# Editing an antibody Fv against the ribosomal silencing factor RsfS

The target is ribosomal silencing factor RsfS from Verrucomicrobiota.

Target sequence: MEPEELAKSCAQFASDKKAEGIVVLDMREISTFTDFFVICSGTSEPHLKAIAGEIESRLRVDHGVRPAAVDGFPASQWIVLDYMQVIVHVFHQERRDFYSLEDLWSDAPRLPLAL

Starting binder, heavy and light variable domains: VH: EVQLVQSGPELKKPGASVKVSCKASGYISTDENINWVRQAPGQGLEWMGWIDADTGETTYADDFKGRFVFSLDTSVSTAYLQISSLKAEDTAVYYCERYSLDSNWGQGTLVTVSS VL: DIQVTQSPSSLSASVGDRVTITCITSTDILKFLNWYQQKPGKVPKLLISGASKLQPGVPSRFSGSGSGTDFTLTISSLQPEDVATYYCLQTFKSEKTFGQGTKVEIK

Folding the sequences together gives this model.
Amino acid sequence: MEPEELAKSCAQFASDKKAEGIVVLDMREISTFTDFFVICSGTSEPHLKAIAGEIESRLRVDHGVRPAAVDGFPASQWIVLDYMQVIVHVFHQERRDFYSLEDLWSDAPRLPLAL
Amino acid sequence: EVQLVQSGPELKKPGASVKVSCKASGYISTDENINWVRQAPGQGLEWMGWIDADTGETTYADDFKGRFVFSLDTSVSTAYLQISSLKAEDTAVYYCERYSLDSNWGQGTLVTVSS
Amino acid sequence: DIQVTQSPSSLSASVGDRVTITCITSTDILKFLNWYQQKPGKVPKLLISGASKLQPGVPSRFSGSGSGTDFTLTISSLQPEDVATYYCLQTFKSEKTFGQGTKVEIK
Repeated sequence: MEPEELAKSCAQFASDKKAEGIVVLDMREISTFTDFFVICSGTSEPHLKAIAGEIESRLRVDHGVRPAAVDGFPASQWIVLDYMQVIVHVFHQERRDFYSLEDLWSDAPRLPLAL
Repeated sequence: EVQLVQSGPELKKPGASVKVSCKASGYISTDENINWVRQAPGQGLEWMGWIDADTGETTYADDFKGRFVFSLDTSVSTAYLQISSLKAEDTAVYYCERYSLDSNWGQGTLVTVSS
Repeated sequence: DIQVTQSPSSLSASVGDRVTITCITSTDILKFLNWYQQKPGKVPKLLISGASKLQPGVPSRFSGSGSGTDFTLTISSLQPEDVATYYCLQTFKSEKTFGQGTKVEIK
């Protein structure tokens, strides 16, 4: 699965579980360890788990795609799915501004999404 | 492998209700969804919606909002479809599908609504 | 709402023929399209997920291709046991949509 398709899929599946504030940052010109960030928010720890679970399940079942790492911090209100060329960040909405990933990477272009 | 066994055929009059059951032979994993699919006699498949096995959250296709209610009883590993105020056009085979690891279908339940 | 249009609605072919069924969607769904087979009097069976991933136990004469809006199911050499109605399902949006089906018969 191409990295851009993977990133758009993650965004759609997050949207299917009613994630909020979904953005995809194009990191390819920023010269780091990944091609795309997918950033979204949930309203509760069970909601964060549902968002991450939908992404994992849909990619596994439909495409055989699994993350290289999952850092599950539902109690810390932040989950990371590391698909290597795509990194998914699921934040509790109250923590998203605190971590400010969009501000740290404000130079990254945003992919247009049709959610 | 999990098998889905549905309740037997139902013959109902217009205005009645019916509850179709869909029992898994093992436990239903918390990261699985149970989909419901309708097939009217001689017609194609219609996706009705699904229920999240972890949260009990439901999604209904637009045509199935209102009289159709999905539910889940995890203590007996059984999903339910309840149809109220039955109409003649509700005559169909109703399938449950477990879609998370692979696709497993119940055998279908014929619901016949006639006066 | 994503519209899914299958063609043809029916076809008749000889044993050994190459059969092609298409699904066209109203919007880009990437590769989130499944193909199902329903033999007469049987429950549906998933053949292909993610546009092209052949399910375990499905014969290798079945293949899927496409991305975006145009998708194809191919049976490279039609066999008598392939008589069925075939359905595509878009799985990209939360409200999923079946195509209307393609009935395949042997002449």

The structures here are modelled, and each verdict on binding is likewise a computed judgement, drawn from how a structure prediction model scored the interface; nothing was measured. Residues are numbered sequentially along each chain.

## Candidate 1: heavy Trp50 to Asn, light Leu30 to Gln, light Thr91 to Tyr

The model said that heavy Trp50 to Asn, light Leu30 to Gln and light Thr91 to Tyr together weakened the predicted interface with the target. The edits fell in CDR-H2, CDR-L1 and CDR-L3. The template, here the starting design, had no reliably predicted placement on RsfS, and neither did the candidate. No contacts could therefore be compared, and the result stayed unexplained. The starting design remained the template.

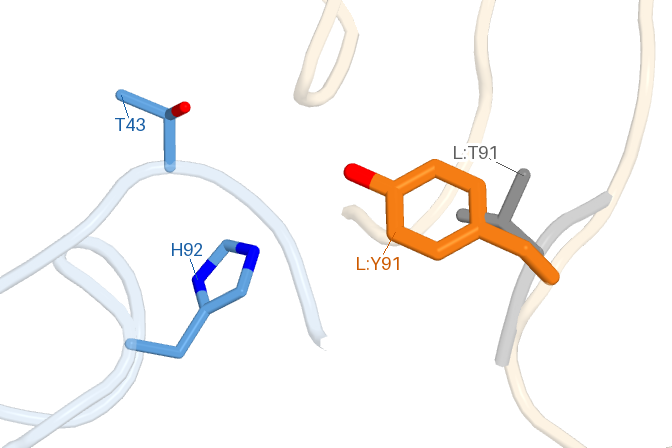
Light Thr91 to Tyr, with the old binder laid onto the new pose: old side chain gray, new one orange, target residues Thr43 and His92 blue. Only one of the repeated predictions is pictured each time, with dashes for its possible hydrogen bonds; a bond that most other predictions lack is treated as absent in the text.

## Candidate 2: heavy Asp54 to Glu, heavy Leu101 to Gly, light Phe32 to Trp

Assessed with heavy Asp54 to Glu, heavy Leu101 to Gly and light Phe32 to Trp, the binder was predicted to outperform the template by a wide margin. Light Trp32, in CDR-L1, hydrogen-bonded to target Ser9 and packed against Ser9, Phe13, Arg58, Leu59, Asp62 and His63. Heavy Glu54 (CDR-H2) made no steady contact, and heavy Gly101 (CDR-H3) only grazed Val61. Tryptophan's large aromatic side chain, which can also hydrogen-bond, plausibly suited this mixed surface, but the three edits were not separated. All three were carried into the new template.

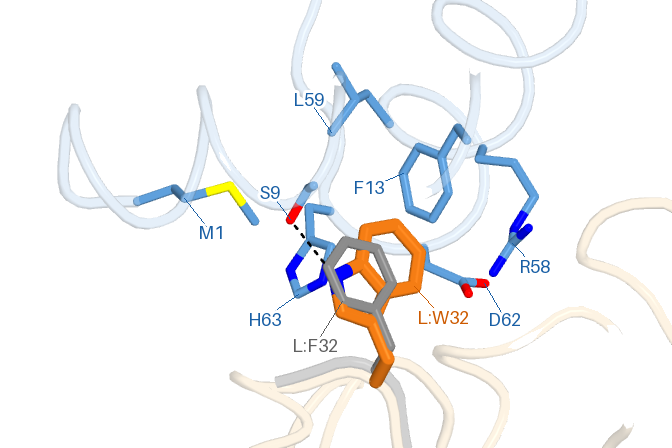
Light Phe32 to Trp, with target residues Met1, Ser9, Phe13, Arg58, Leu59, Asp62 and His63.

## Candidate 3: heavy Asp31 to Asn, light Gly50 to Arg, light Phe92 to Glu

For the variant with heavy Asp31 to Asn, light Gly50 to Arg and light Phe92 to Glu, we would expect binding to be much weaker than the template's. In the template, heavy Asp31 (CDR-H1) had no steady contact, light Gly50 (CDR-L2) lightly met target Asp62 and His63, and light Phe92 (CDR-L3) packed against Gln12. The candidate had no trustworthy pose, so its new contacts were unknown. A charged glutamate was probably a poor stand-in for phenylalanine's nonpolar ring, though the edits came as a group. The template was unchanged.

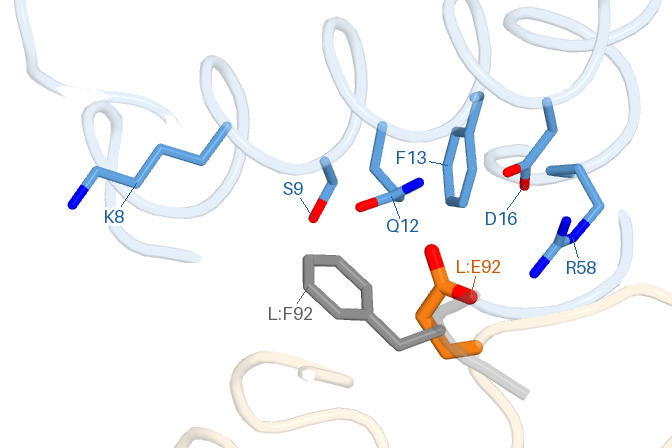
Light Phe92 to Glu, with target residues Lys8, Ser9, Gln12, Phe13, Asp16 and Arg58.

## Candidate 4: heavy Glu57 to Thr, heavy Tyr99 to Lys, light Ser49 to Val

When heavy Glu57 to Thr, heavy Tyr99 to Lys and light Ser49 to Val were introduced into the template, predicted binding was left essentially unchanged. In CDR-H3, Tyr99 had hydrogen-bonded to target Asp62; Lys99 instead hydrogen-bonded to the backbone of Val61 and packed against it. Heavy position 57 (CDR-H2) had no steady contact either way. Light position 49, in the framework, went from grazing Asp62 to grazing Asp62 and His63.

The pose also shifted. Heavy Asp31 gained a salt bridge with target Arg66 and a backbone hydrogen bond to Arg60, and heavy Asn33 packed against Val61. Heavy Asp52 lost its salt bridge with Lys17, and light Lys93 its hydrogen bond to the backbone of Ala114. These polar gains and losses may have offset one another. None of the edits was kept.

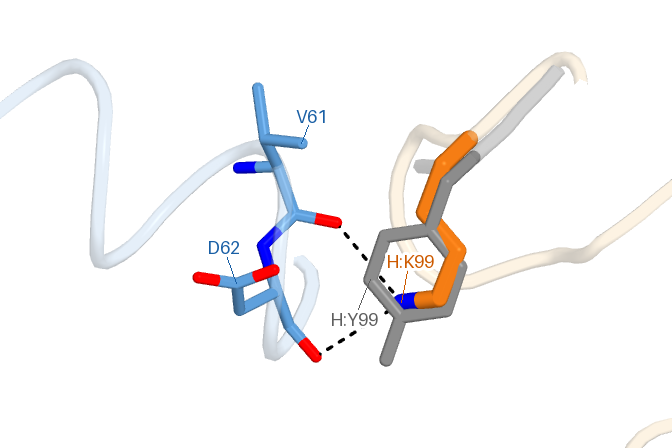
Heavy Tyr99 to Lys, with the old binder laid onto the new pose and target residues Val61 and Asp62.

## Candidate 5: light Phe92 to Val

Relative to the template, light Phe92 to Val made the binder a far poorer predicted binder of the target. Phe92 had packed against target Gln12 from CDR-L3; with valine, no dependable pose was predicted. This was a single edit, so the predicted loss belongs to it. Valine's smaller, non-aromatic side chain probably offered too little surface here. The template stood.

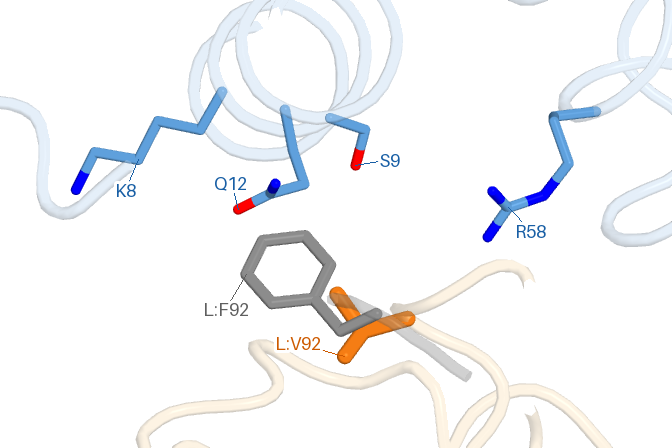
Light Phe92 to Val, with target residues Lys8, Ser9, Gln12 and Arg58.

## Candidate 6: light Lys31 to Arg, light Ser49 to Ala, light Gly50 to Leu

The model said that light Lys31 to Arg, light Ser49 to Ala and light Gly50 to Leu weakened the predicted interface with the target. In CDR-L1, Lys31 had packed against target His63; Arg31 packed against Glu5 and formed a salt bridge with it. Ala49 lost Ser49's faint touch on Asp62, while Leu50 packed against His63, which Gly50 had only brushed.

In the shifted pose, heavy Asp31 packed against Arg60, light Leu30 packed against Lys8, and the backbones of heavy Gly101 and Val61 hydrogen-bonded. Against that, heavy Asp52 lost its salt bridge with Lys17, heavy Tyr99 its hydrogen bond to Asp62, and light Trp32 its packing on Arg58. Those lost contacts, two of them polar, may have outweighed the gains. The template was retained.

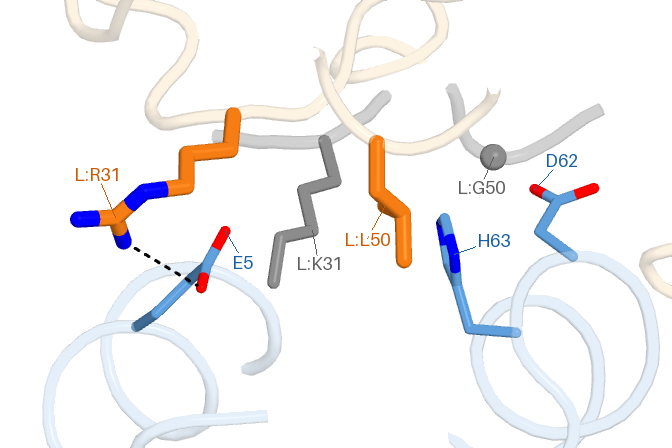
Light Lys31 to Arg and light Gly50 to Leu, with target residues Glu5, Asp62 and His63.

## Candidate 7: heavy Tyr99 to Ile, light Ser49 to Thr, light Phe92 to Val

Assessed with heavy Tyr99 to Ile, light Ser49 to Thr and light Phe92 to Val, the binder was predicted to underperform the template by a wide margin. The template's Tyr99 hydrogen-bonded to target Asp62, Ser49 grazed the same residue, and Phe92 packed against Gln12. The candidate's placement was too uncertain to read contacts from. Valine at light 92 had already brought a large predicted loss by itself, which could account for this one; what the other two edits did remained open. The template did not change.

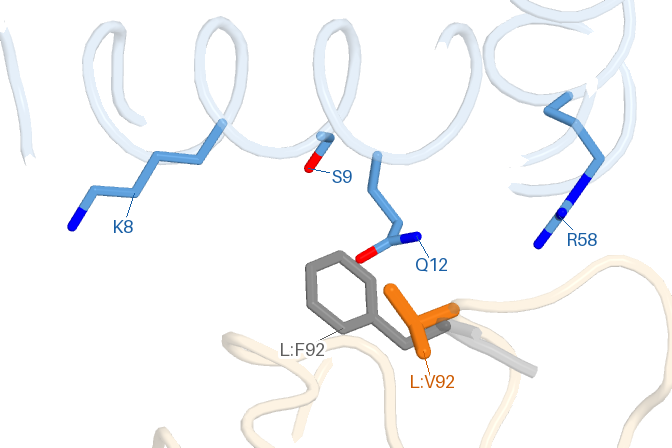
Light Phe92 to Val, with target residues Lys8, Ser9, Gln12 and Arg58.

## Candidate 8: light Lys31 to Tyr, light Trp32 to Leu, light Ser49 to Lys

For the variant with light Lys31 to Tyr, light Trp32 to Leu and light Ser49 to Lys, we would expect binding to be much weaker than the template's. Trp32 had been the broadest contact described so far, hydrogen-bonded to target Ser9 and packed from Phe13 across to His63. Lys31 had packed against His63, and Ser49 had barely met Asp62. No reliable pose emerged for the candidate. Leucine is smaller, not aromatic and unable to hydrogen-bond through its side chain, a likely part of the loss, but the group was not taken apart. The template stayed.

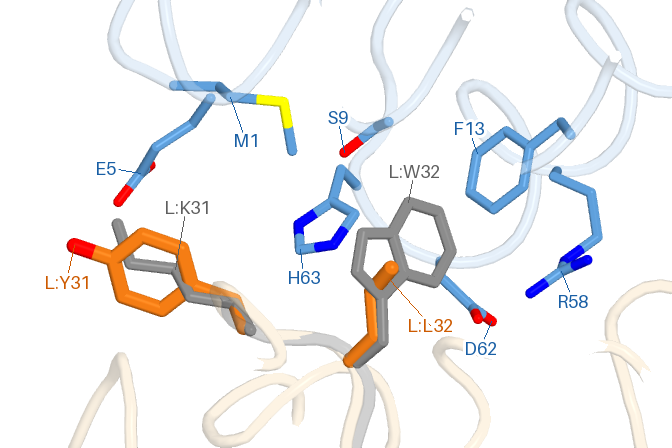
Light Trp32 to Leu and light Lys31 to Tyr, with the variant laid onto the earlier design's pose and target residues Met1, Glu5, Ser9, Phe13, Arg58, Asp62 and His63.

## Candidate 9: light Leu30 to Ile

When light Leu30 to Ile was introduced into the template, predicted binding to the target was improved. Both side chains, in CDR-L1, packed against target Glu5, so the direct contact did not explain the gain. Elsewhere, heavy Glu57 came to pack against Lys18, and light Ser49 hydrogen-bonded to the backbone of Val61; these additions may have contributed. Ile30 was carried into the new template.

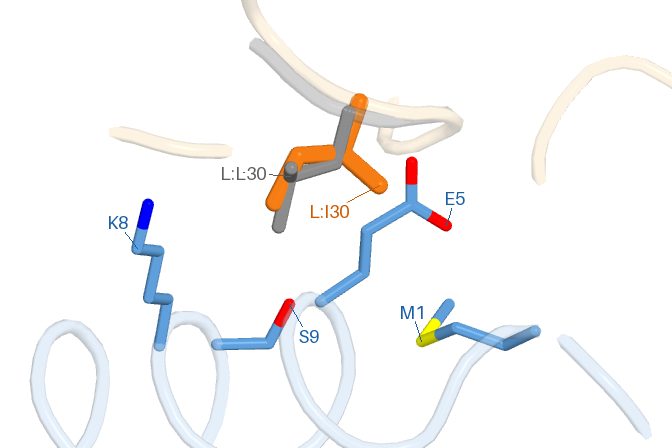
Light Leu30 to Ile, with target residues Met1, Glu5, Lys8 and Ser9.

## Candidate 10: heavy Asn33 to Ser, heavy Ser100 to Gly, light Ser94 to Ala

Relative to the template, heavy Asn33 to Ser, heavy Ser100 to Gly and light Ser94 to Ala made the binder a better predicted binder of the target. In CDR-H1, Asn33 had hydrogen-bonded to the target's Lys17 and Glu54; Ser33 packed against Val61. Heavy position 100 (CDR-H3) grazed Val61 before and after. Light Ala94 (CDR-L3) kept both the backbone hydrogen bond to Asp16 and the packing there, so the serine hydroxyl seemed dispensable.

The heavy chain moved: Thr30 gained a backbone hydrogen bond to Arg60, Asp31 a salt bridge with Arg66, and Trp50 exchanged packing on Lys17 for packing on Val61. Asp52 lost its salt bridge with Lys17, and binder Glu54 its packing on Pro46. The improvement belonged to the trio, and all three edits entered the template.

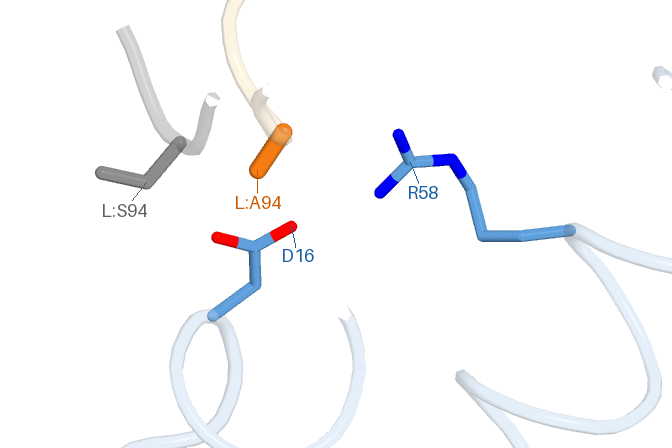
Light Ser94 to Ala, with target residues Asp16 and Arg58.

## Candidate 11: light Lys93 to Asn

The model said that light Lys93 to Asn greatly weakened the predicted interface with the target. Lys93, in CDR-L3, had hydrogen-bonded to target Gln12 and packed against it, while its backbone hydrogen-bonded to Arg58. Asn93 kept only the backbone bond. Nearby, light Lys31 and Trp32 stopped packing on Glu5, and Phe92 on Ser9. Asparagine's shorter side chain probably could not replace lysine's contact with Gln12. This edit was tested alone, and Lys93 stayed in the template.

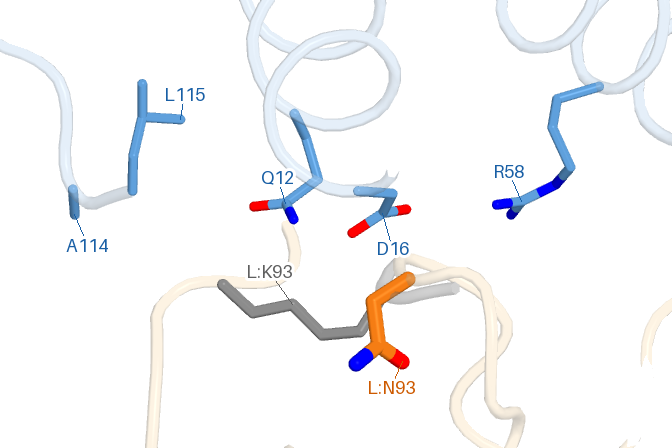
Light Lys93 to Asn, with target residues Gln12, Asp16, Arg58, Ala114 and Leu115.

## Candidate 12: heavy Asp52 to Gln, heavy Thr55 to Asp, light Phe92 to Ile

Assessed with heavy Asp52 to Gln, heavy Thr55 to Asp and light Phe92 to Ile, the binder was predicted to underperform the template. In CDR-H2, Asp52 had hydrogen-bonded to target Ser57 and formed a salt bridge with Arg60; Gln52 held nothing steadily. Asp55 lost Thr55's slight touch on Arg60. Ile92 kept the packing on Gln12 and the backbone hydrogen bond to Arg58 but not the packing on Ser9.

New salt bridges joined heavy Asp31 to Arg60 and heavy Glu57 to Lys17, and heavy Tyr99 packed against Asp62. Thr30's backbone bond to Arg60 was lost, as was the packing of Ser33 and Trp50 on Val61. Uncharged glutamine could not form Asp52's salt bridge, one plausible cost among several. The template was kept.

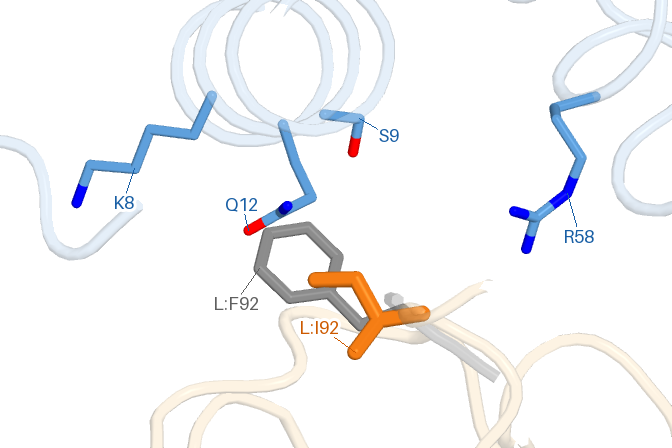
Light Phe92 to Ile, with target residues Lys8, Ser9, Gln12 and Arg58.

## Candidate 13: heavy Thr59 to Tyr, heavy Gly100 to Tyr, light Lys31 to Asn

For the variant with heavy Thr59 to Tyr, heavy Gly100 to Tyr and light Lys31 to Asn, we would expect binding to be much weaker than the template's. Light Lys31 had packed against target Glu5 and formed a salt bridge with it; Asn31 turned to His63, with a hydrogen bond and packing. Heavy position 59 (CDR-H2) had no steady contact either way, and the much larger Tyr100 only grazed Ser57, Arg60 and Val61.

The pose shifted, costing Asp31's salt bridge with Arg66, Thr30's backbone bond to Arg60 and Ser33's packing on Val61. In return, Thr30 hydrogen-bonded to Lys49, Asp52 formed a salt bridge with Lys17, and Glu57 packed on Lys18. The loss of charge pairing at Glu5 may have mattered, but the edits were not separated. None was adopted.

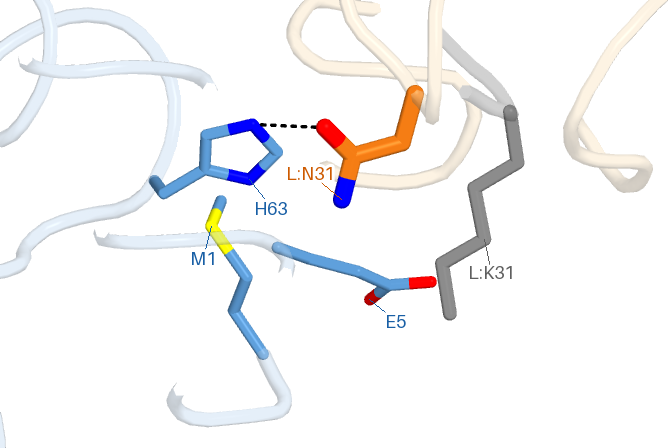
Light Lys31 to Asn, with target residues Met1, Glu5 and His63.

## Candidate 14: heavy Asp31 to Gln, light Phe92 to Tyr, light Lys96 to Arg

When heavy Asp31 to Gln, light Phe92 to Tyr and light Lys96 to Arg were introduced into the template, predicted binding to the target was greatly weakened. Asp31's salt bridge with target Arg66 gave way to Gln31's hydrogen bond and packing on Arg60. Tyr92 kept Phe92's packing on Gln12 and backbone bond to Arg58 but lost the packing on Ser9. In CDR-L3, Arg96 preserved Lys96's salt bridge with Asp62 yet lay close to the like-charged Arg58.

Light Trp32 newly packed on Ser9, Phe13 and Leu59 but left Glu5, and Lys93 lost its hydrogen bond to Gln12. Swapping a charge pair at Arg66 for a neutral side chain was one likely cost. The template was untouched.

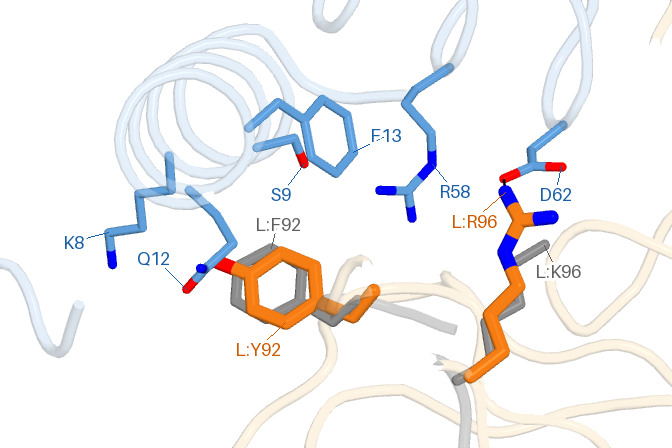
Light Phe92 to Tyr and light Lys96 to Arg, with target residues Lys8, Ser9, Gln12, Phe13, Arg58 and Asp62.

## Candidate 15: heavy Tyr99 to Asp, heavy Gly100 to Tyr, light Phe92 to Ser

Relative to the template, heavy Tyr99 to Asp, heavy Gly100 to Tyr and light Phe92 to Ser made the binder a far poorer predicted binder of the target. Tyr99 had lightly touched target Val61 and Asp62, and Gly100 had touched Val61. Phe92 had packed on Ser9 and Gln12, with its backbone bonded to Arg58. The candidate lacked a credible pose. Small, polar serine probably could not supply phenylalanine's packing, though the shares of the three edits were unknown. The template remained.

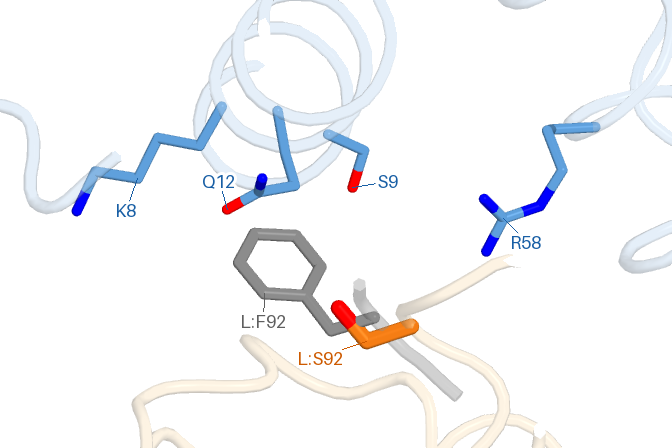
Light Phe92 to Ser, with target residues Lys8, Ser9, Gln12 and Arg58.

## Candidate 16: heavy Trp50 to Tyr, heavy Glu54 to Arg, light Lys93 to Thr

The model said that heavy Trp50 to Tyr, heavy Glu54 to Arg and light Lys93 to Thr greatly weakened the predicted interface with the target. Trp50 had packed on target Arg58 and Val61; Tyr50 only skimmed Ser57 and Arg58. Glu54 had packed on Arg60 and formed salt bridges with Arg60 and Arg66. Arg54 still packed there, now beside a like charge, and paired with Glu56 instead. Thr93 gave up Lys93's contacts with Gln12 for faint ones with Asp16 and Arg58.

Heavy Tyr99 gained packing on Asp62, and light Trp32 on Ser9 and Leu59. Trp32 left Glu5, Phe92 left Ser9, and Ala94 left Asp16. Reversing the charge opposite two arginines was probably unfavorable, but it was not tested alone. The template held.

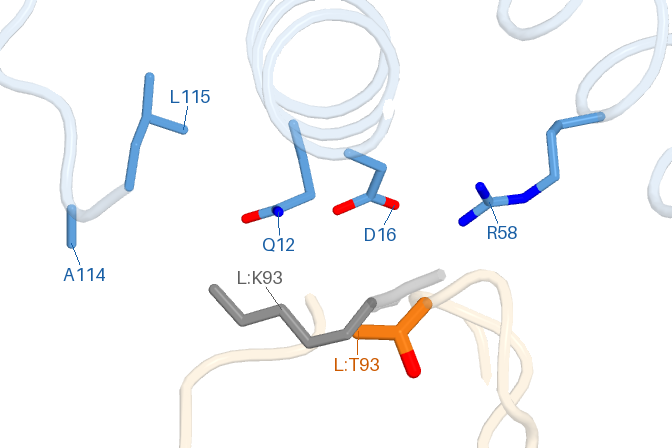
Light Lys93 to Thr, with target residues Gln12, Asp16, Arg58, Ala114 and Leu115.

## Candidate 17: light Trp32 to Ala

Assessed with light Trp32 to Ala, the binder was predicted to underperform the template by a wide margin. Trp32 had packed on target Met1, Glu5 and His63 and hydrogen-bonded to Ser9; Ala32 had no steady contact. Light Lys31 also lost its packing and salt bridge with Glu5, and Lys93 its hydrogen bond to Gln12. Alanine is far smaller and has no side-chain hydrogen-bonding group, which fits the loss. With one edit made, the predicted effect belonged to position 32. Trp32 stayed.

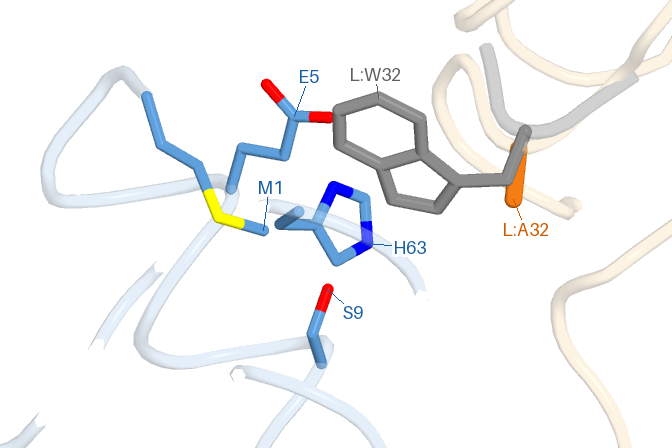
Light Trp32 to Ala, with target residues Met1, Glu5, Ser9 and His63.

## The final template

The best design overall was the template formed at candidate 10. It carried heavy Asn33 to Ser, Asp54 to Glu, Ser100 to Gly and Leu101 to Gly, with light Leu30 to Ile, Phe32 to Trp and Ser94 to Ala. It was predicted to bind far better than the starting design, with a confidently modelled interface.

Final binder, heavy and light variable domains: VH: EVQLVQSGPELKKPGASVKVSCKASGYISTDESINWVRQAPGQGLEWMGWIDAETGETTYADDFKGRFVFSLDTSVSTAYLQISSLKAEDTAVYYCERYGGDSNWGQGTLVTVSS VL: DIQVTQSPSSLSASVGDRVTITCITSTDIIKWLNWYQQKPGKVPKLLISGASKLQPGVPSRFSGSGSGTDFTLTISSLQPEDVATYYCLQTFKAEKTFGQGTKVEIK

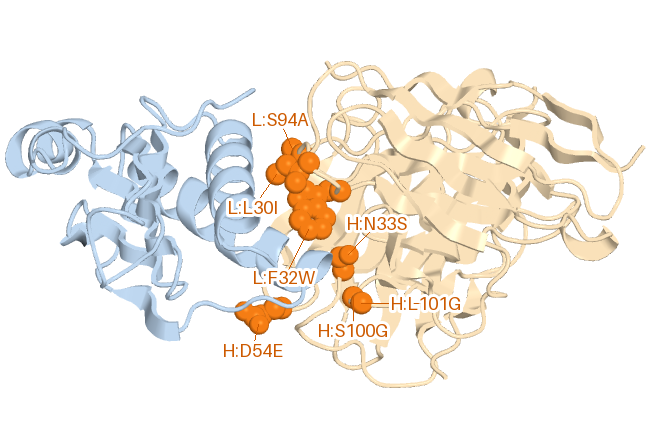
The whole final complex, target pale blue and binder pale orange, with the side chains that differ from the start as orange spheres.

## What this target wants from a binder

The predictions favored a light chain that covers the target's helical surface with aromatic and basic side chains. The clearest evidence came from single edits. Light 32 favored tryptophan, which reached Ser9 and its surroundings, over alanine. Light 92 favored phenylalanine over valine, and every group containing another replacement there also fared worse, even with tyrosine. Light 93 favored lysine, which engaged Gln12, over asparagine. Light 30 favored isoleucine over leucine, for reasons the contacts left unclear.

Other preferences were less certain because edits came together. Acids at heavy 31, 52 and 54 suited target Arg60 and Arg66, while bases at light 31 and 96 suited Glu5 and Asp62. Arginine at light 31 also paired with Glu5, yet its group fared worse, so that salt bridge alone was not enough. Heavy Trp50 packed on Arg58 and Val61, and both groups that replaced it lost ground. Small residues were accommodated at heavy 33 and 100 and at light 94, where the backbone made the hydrogen bond to Asp16.

The predictions advise against shrinking light 32 or 92 and against shortening light 93. More tentatively, they caution against placing a base at heavy 54, neutralizing the heavy-chain acids, or adding tyrosine at heavy 100.